# Mutations in a minibinder against an HTH cro/C1-type domain-containing protein

The target is an HTH cro/C1-type domain-containing protein.

Target sequence: MAKRPVPKYDFKAFGAAIKAARTGRKESRKKVSDEMFISPRYLANIENKGQHPSLQIFFELMLRYNISVDQFLLDTPAAKDTKRRQLDALLDGMSDTGIRIVTATAKEISEVEKEGE

Starting binder sequence: EEEDEEEDEEDEEEDEALERAQEEENRELQREAEALAEQFGSEAEFLRYLRDELRSKFRLLRRMLREGADDADVQEIKQRIYFLFFAIAYYRQ

A model of the two together, with the target as the first chain:
């Protein structure tokens, strides 16, 4: 296993996504921080300075803004492209019957995800 | 816009306490991630495992919340997800 230096946790991508979602919904930092029982400064540190949020605040922000963890933990577009390419290759090799089964499954998953809103 | 750039000095002491507590927790998370990583032959293998686990547990969490699962069970899954998120962030650099 490769050794790593003393860790520095850089959550800037997470913070940027939170800031974009908050400003896009036209919510002030004061409103959001008041509702979450944290200071506006603590929220600003998360958004702008890569502050690693506590477990509770992490989940409250993720759920508030419906943020996908995959989107912010995958630092490279190639990782997303690889998974999509692998799926496309499987689909290309499927019969018409197989496509119908996959489509039905995808529709079911989509319906479940809508209910989770 | 810089409408809310004023610092609130009453909040500074609370913020510093939160930062110290988070640093202690991050050291524990790091030790756990490093111990787990030893079970894998490469960093790429470990990251694949972590990402697959994260997706699985996040789907589980969504289902548990929809179904009204017990708070203690929900908290346990949240702690696992938080660890996985941390470990991925730590190793992807």
């Amino acid at each position: 296993m490769a050794k790593r230096p003393v860790p520095k946790y850089d959550f800037k991508a997470f913070g940027a996504a939170i800031k974009a979602a908050r400003t896009g919904r036209k919510e002030s930092r004061k409103k959001v921080s008041d509702e979450m029982f944290i200071s506006p400064r603590y929220l600003a540190n998360i958004e702008n300075k890569g502050q690693h949020p506590s477990l509770q605040i992490f989940f409250e922000l993720m759920l508030r803004y419906n943020i996908s963890v995959d989107q912010f933990l995958l630092d490279t577009p190639a990782a997303k492209d690889t998974k999509r390419r692998q799926l496309d290759a499987l689909l290309d090799g499927m019969s018409d019957t197989g496509i119908r089964i996959v489509t039905a499954t995808a529709k079911e998953i989509s319906e479940v995800e809508k209910e989770g809103e | 816009e810089e409408e809310d750039e004023e610092e609130d000095e009453e909040d500074e002491e609370e913020d510093e306490a939160l930062e110290r507590a988070q640093e202690e927790e991050n050291r524990e998370l790091q030790r756990e991630a490093e111990a787990l990583a030893e079970q894998f032959g490469s960093e790429a293998e470990f990251l694949r495992y972590l990402r697959d686990e994260l997706r699985s547990k996040f789907r589980l969490l969504r289902r548990m919340l929809r179904e009204g699962a017990d708070d203690a069970d929900v908290q346990e899954i949240k702690q696992r997800i938080y660890f996985l998120f941390f470990a991925i962030a730590y190793y992807r650099q």

All structures and all effects on binding described here are computed, not measured.

1. The first design introduces Glu7Gly + Arg51Lys + Leu61Phe into the starting binder. There, Glu7 forms a salt bridge from a loop to target Arg41, while in helix 2 Arg51 grazes target Leu73 and Leu74, and Leu61 grazes target Phe59. The design is expected to be a stronger binder and becomes the incumbent. The salt bridge disappears, but Lys51 rests against target Leu73, Phe61 covers target Phe59 and Leu63, and binder Arg62 gains a hydrogen bond to target Asn66. Fuller hydrophobic packing plausibly outweighs the loss, although no single mutation can be credited.

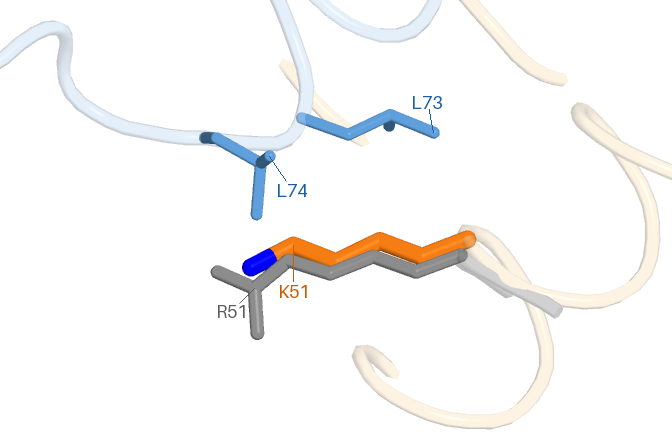
Arg51Lys beside target Leu73 and Leu74, with the old side chain in gray, the new one in orange and target residues in blue. Only one of the repeated predictions is pictured each time, with dashes for its possible hydrogen bonds; the discussion ignores those that don't recur across predictions.

2. In Glu3Met + Gln30Val + Arg62Tyr, only Arg62 of helix 2 has a persistent partner beforehand, target Asn66. The mutations are predicted to weaken binding and are dropped. Met3 and Val30 make no lasting contact, while Tyr62 trades the Asn66 hydrogen bond for one to the backbone of target Ile67 and lies against target Leu63. A flexible polar side chain may suit this target loop better than a ring.

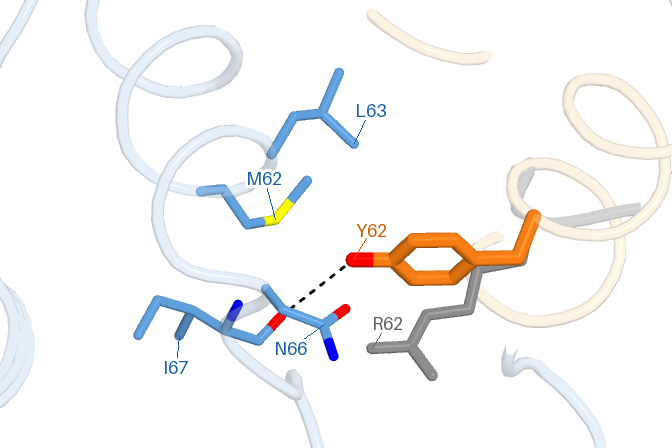
Arg62Tyr near target Leu63, Asn66 and Ile67, with the old binder overlaid on the new pose.

3. Glu6Asp + Tyr82Arg alters a loop residue with no stable contact and a helix 3 tyrosine that sits against target Ser54, Leu55 and Phe58 and hydrogen-bonds to the backbone of target Pro53. This design is expected to be a much weaker binder, so the incumbent stays. The binder cannot be placed reliably, leaving its new contacts unknown. The likelier cause is the exchange of an aromatic ring for a charge in a largely nonpolar site.

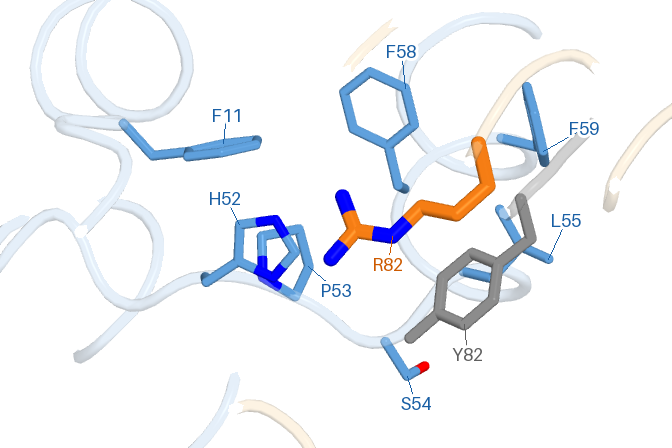
Tyr82Arg among target residues including Pro53, Ser54, Leu55 and Phe58.

4. Phe58Ile + Ile88Glu replaces a helix 2 ring lying on target Met62 and Val69, and a helix 3 residue that skims target Leu73. Weaker binding is predicted, and neither mutation is kept. The binder shifts: Ile58 reaches target Val69 but not Met62, Glu88 presses on target Leu73, and binder Arg92 loses its hydrogen bond to the backbone of target Phe72. Despite contacts gained elsewhere, either the missing ring or a carboxylate against leucine could account for the decline.

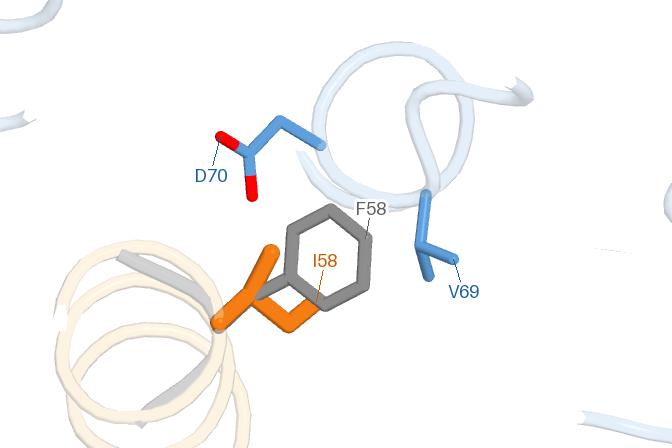
Phe58Ile near target Val69 and Asp70, with the old binder overlaid on the new pose.

5. Asp4Gln removes a charge from the binder's N-terminal loop, at a position with no regular target partner. Binding is predicted to be essentially unchanged, and the incumbent is retained. Gln4 likewise finds no partner, which probably explains the indifference.

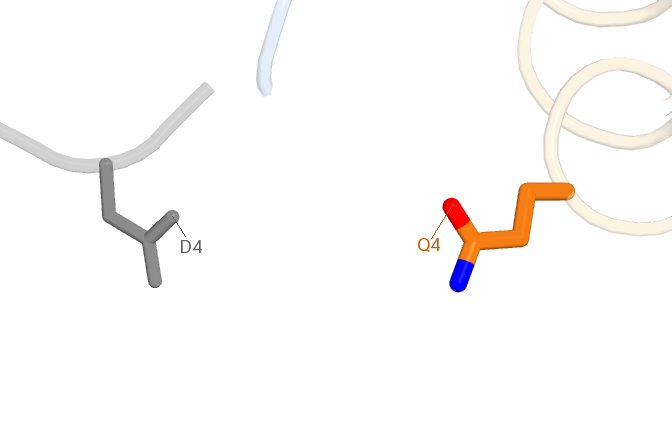
Asp4Gln, with the old binder overlaid on the new pose and no target residue near enough to draw.

6. Gln75Ile changes a helix 3 residue in marginal contact with target Leu55. The design is expected to bind about as well as the incumbent and is not adopted. Ile75 makes no sustained contact, so its added hydrophobic surface apparently goes unused.

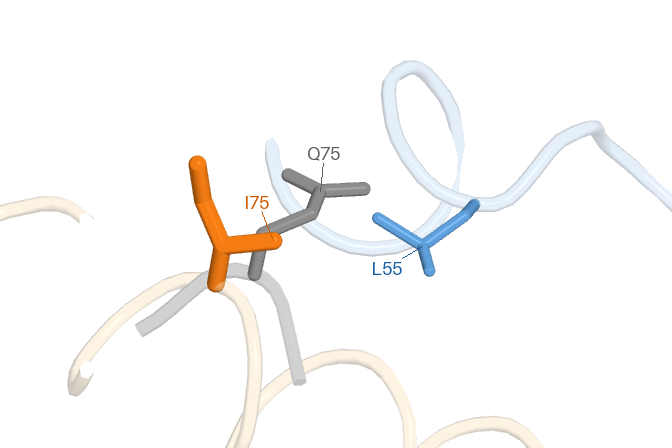
Gln75Ile beside target Leu55.

7. Ile88Val shortens the helix 3 side chain that skims target Leu73. The mutation is predicted to strengthen binding and is carried forward. Val88 still touches Leu73 only lightly, while binder Phe58 gains contact with target Ser68. A small adjustment in how the helices sit is possible, but the local contacts do not explain the gain.

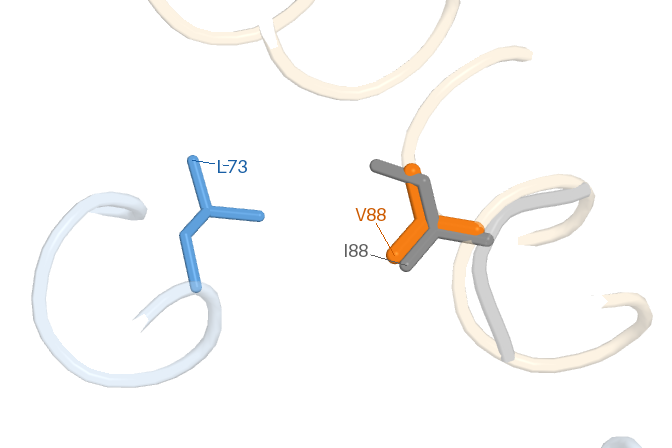
Ile88Val beside target Leu73, with the old binder overlaid on the new pose.

8. Leu18Arg + Ala89Val acts on helix 1, where Leu18 just reaches target Tyr42, and helix 3, where Ala89 rests on target Phe11. The result is expected to be a stronger binder and takes over as the incumbent. Arg18 lies against target Tyr42, and Val89 spans target Tyr9, Asp10 and Phe11. Binder Tyr82 and Phe86 add contacts with target His52 and Phe11, respectively. Arginine's long side chain often pairs well with aromatic rings, and valine probably fills space left by alanine; their contributions are not separated.

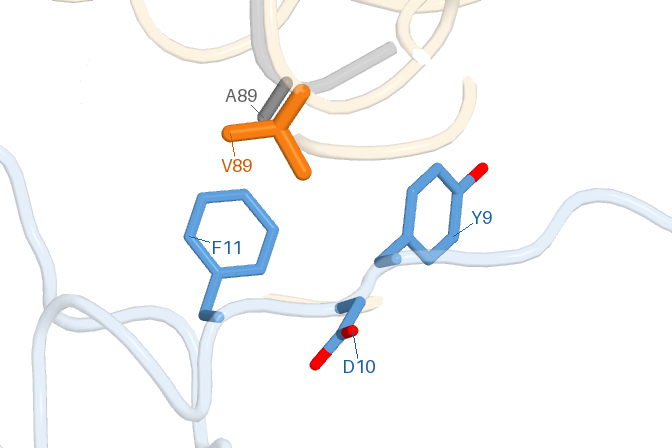
Ala89Val with target Tyr9, Asp10 and Phe11.

9. The next design is Asp15Glu + Phe58Tyr + Phe61Met. In the incumbent, Asp15 hydrogen-bonds to target Ser39, Phe58 contacts target Met62, Ser68 and Val69, and Phe61 covers target Phe59 and Leu63. Predicted binding hardly changes, and the incumbent stands. Glu15 preserves the hydrogen bond, Tyr58 gives up target Ser68 but bonds to the backbone of target Ile67, and Met61 retains only target Phe59. These conservative exchanges may each matter little, or may offset one another.

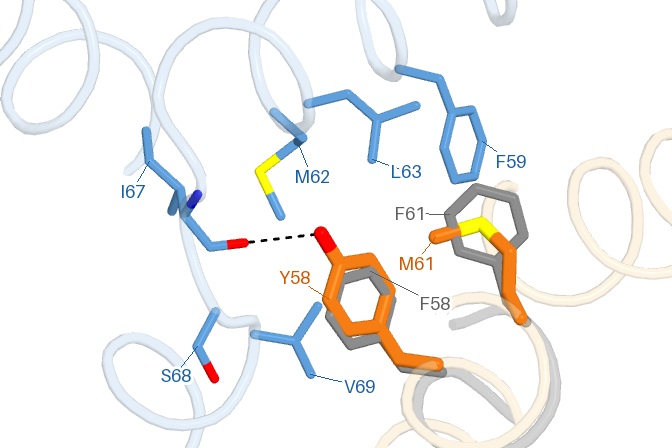
Phe58Tyr + Phe61Met with target Phe59, Met62, Leu63, Ile67, Ser68 and Val69.

10. Asn26Leu replaces a helix 1 amide that nestles against target Tyr9 and His52 and hydrogen-bonds to the histidine. It is predicted to weaken binding and is discarded. Leu26 touches both rings but cannot form the bond. Binder Tyr82 gains a hydrogen bond to target His52, but binder Phe86 loses contact with that residue, as does binder Leu54 with target Leu73. Position 26 seems to need polar bonding as well as shape.

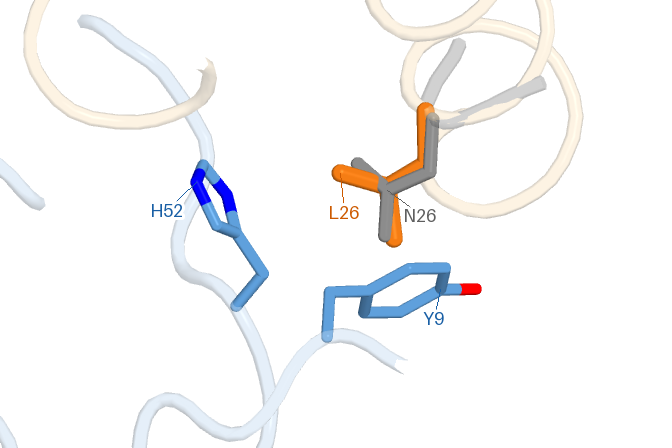
Asn26Leu with target Tyr9 and His52.

11. Glu19Leu substitutes a helix 1 residue that hydrogen-bonds to target Asn45. No appreciable change in binding is expected, and the incumbent keeps its glutamate. Leu19 loses the bond and merely brushes target Gln51. The original bond may be worth little, as is common where water competes for polar groups.

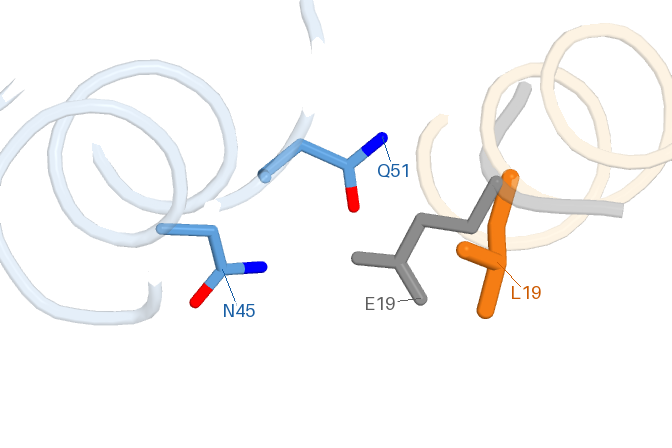
Glu19Leu with target Asn45 and Gln51.

12. Phe58Arg + Arg62Trp + Arg92Gly alters helix 2 and the binder's C-terminal loop. Beforehand, binder Phe58 lies on target Met62, Ser68 and Val69, Arg62 bonds to target Asn66 and the Ile67 backbone, and Arg92 bonds to the backbone of target Phe72. The combination is predicted to weaken binding greatly and is rejected. Arg58 still touches target Val69 and forms salt bridges with target Asp70 and Asp92, while binder Arg55 loses its own bridge to Asp70. Trp62 contacts target Leu63 and Asp92 without hydrogen bonding, and Gly92 has no stable partner. The new charge pairs apparently cannot repay the lost aromatic packing and hydrogen bonds.

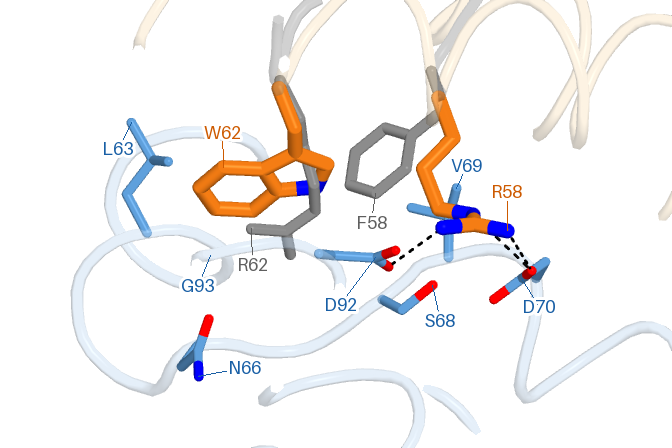
Phe58Arg + Arg62Trp with target residues including Leu63, Asn66, Val69, Asp70 and Asp92.

13. Tyr82His changes the helix 3 ring that now contacts target His52, Ser54, Leu55 and Phe58 and bonds to the Pro53 backbone. The design is expected to be a weaker binder, and tyrosine is retained. His82 keeps these partners and adds hydrogen bonds to target His52 and the Leu55 backbone, but binder Lys78 and Gln79 both lose contact with target Leu55. The larger, less polar tyrosine probably supports packing that is worth more than the extra bonds.

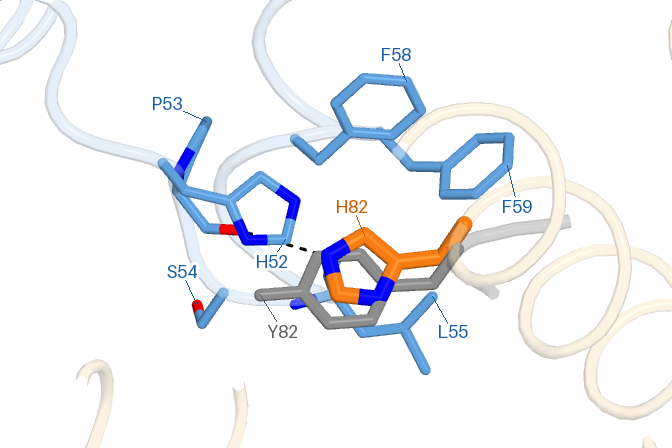
Tyr82His with target His52, Pro53, Ser54, Leu55, Phe58 and Phe59.

14. Asp15Glu + Arg18Leu + Val89Gln affects the binder residues that engage target Ser39, Tyr42 and the stretch from Tyr9 to Phe11, respectively. Binding is predicted to weaken, leaving the incumbent in place. Glu15 keeps the bond to target Ser39 and adds a salt bridge to target Arg41, but Leu18 disengages and Gln89 only grazes target Phe11 and Phe72. Lost packing at position 18, 89 or both is the likely cause, consistent with design 8.

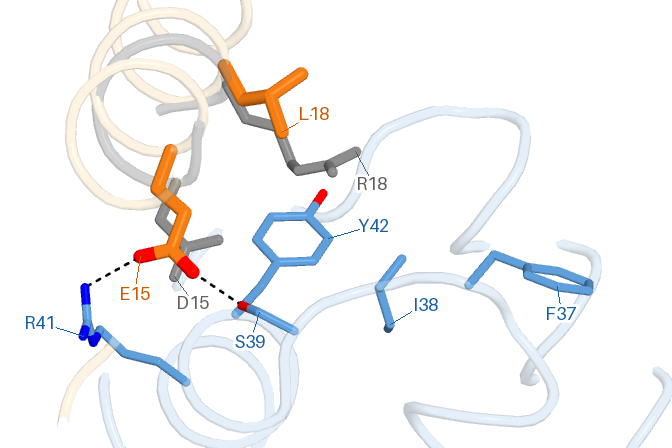
Asp15Glu + Arg18Leu with target residues including Ser39, Arg41 and Tyr42.

15. Glu12Arg + Asp52Arg reverses the charges of a helix 1 residue at the edge of target Arg41 and a helix 2 residue with no lasting contact. The predicted effect on binding is roughly neutral, and the mutations are not kept. Arg12 brings a like charge near target Arg41, while Arg52 stays unengaged. A new salt bridge from binder Asp15 to that same target arginine may offset the repulsion.

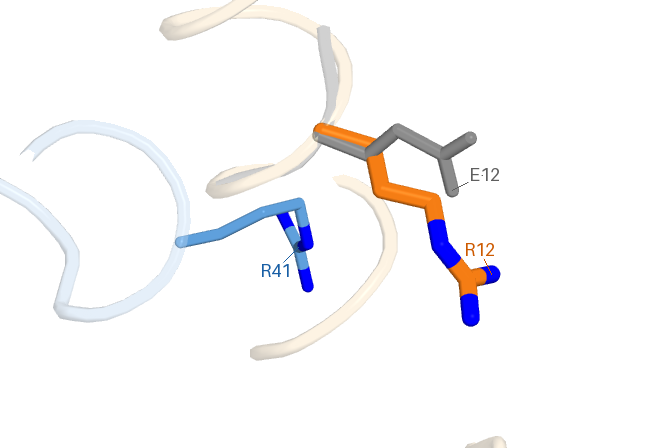
Glu12Arg beside target Arg41, with the old binder overlaid on the new pose.

16. Glu12Asp + Lys51Tyr + Phe86Trp places a mutation in each helix. In the incumbent, Glu12 lightly touches target Arg41, Lys51 rests on target Leu73 and pairs with target Asp75, and Phe86 contacts target Tyr9, Phe11 and His52. This is expected to be a weaker binder and is set aside. Asp12 gains a salt bridge to target Arg41, but Tyr51 keeps only target Leu73, and both Trp86 and binder Asn26 lack packing against target His52. The lost Asp75 bridge or a poor fit of the bulkier indole could be responsible.

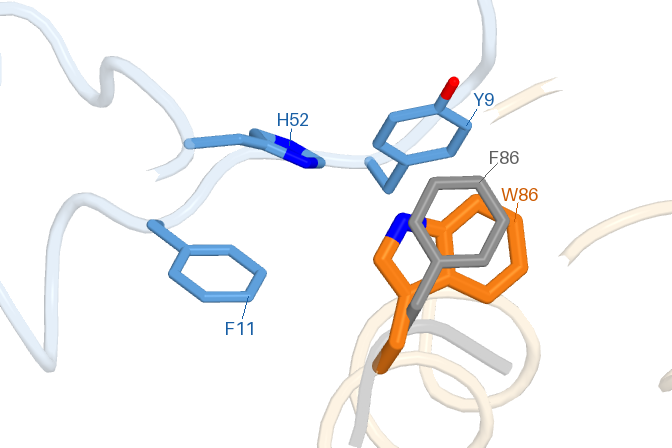
Phe86Trp with target Tyr9, Phe11 and His52.

The best design overall is design 8, which carries Glu7Gly + Leu18Arg + Arg51Lys + Leu61Phe + Ile88Val + Ala89Val. It is expected to be a much stronger binder than the starting sequence, and its interface is modelled with confidence.

Final binder sequence: EEEDEEGDEEDEEEDEARERAQEEENRELQREAEALAEQFGSEAEFLRYLKDELRSKFRLFRRMLREGADDADVQEIKQRIYFLFFAVVYYRQ

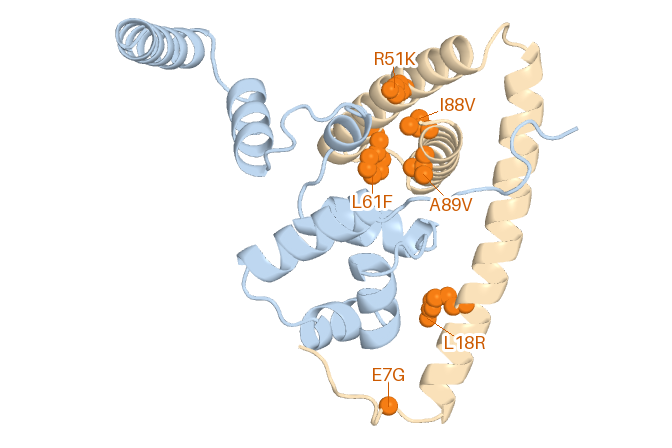
The final complex, with the target in pale blue, the binder in pale orange and side chains that differ from the start as orange spheres.

The predictions favor a hydrophobic face on binder helices 2 and 3. Tyrosine is preferred at position 82, against target residues His52 to Leu55 and Phe58. Phenylalanines at binder positions 85 and 86 meet target Phe11 and neighboring rings, while those at 58 and 61 cover target Phe59, Met62, Leu63 and Val69. Compact valines suit positions 88 and 89.

Around this face, the favored binder residues combine packing with polar character or supply specific bonds: Asn26 at target His52, Arg18 at target Tyr42, Lys51 and Arg55 at target Asp75 and Asp70, and Arg62 at target Asn66 and Ile67. Of these preferences, only those at 26, 82 and 88 rest on isolated mutations.

The predictions argue against replacing Tyr82 with histidine or arginine, or Asn26 with leucine. Less directly, they disfavor charges at 58 and 88, aromatic rings at 51 and 62, tryptophan at 86 and glutamine at 89. Extra hydrogen bonds or salt bridges bring no predicted benefit when they come at the expense of packing.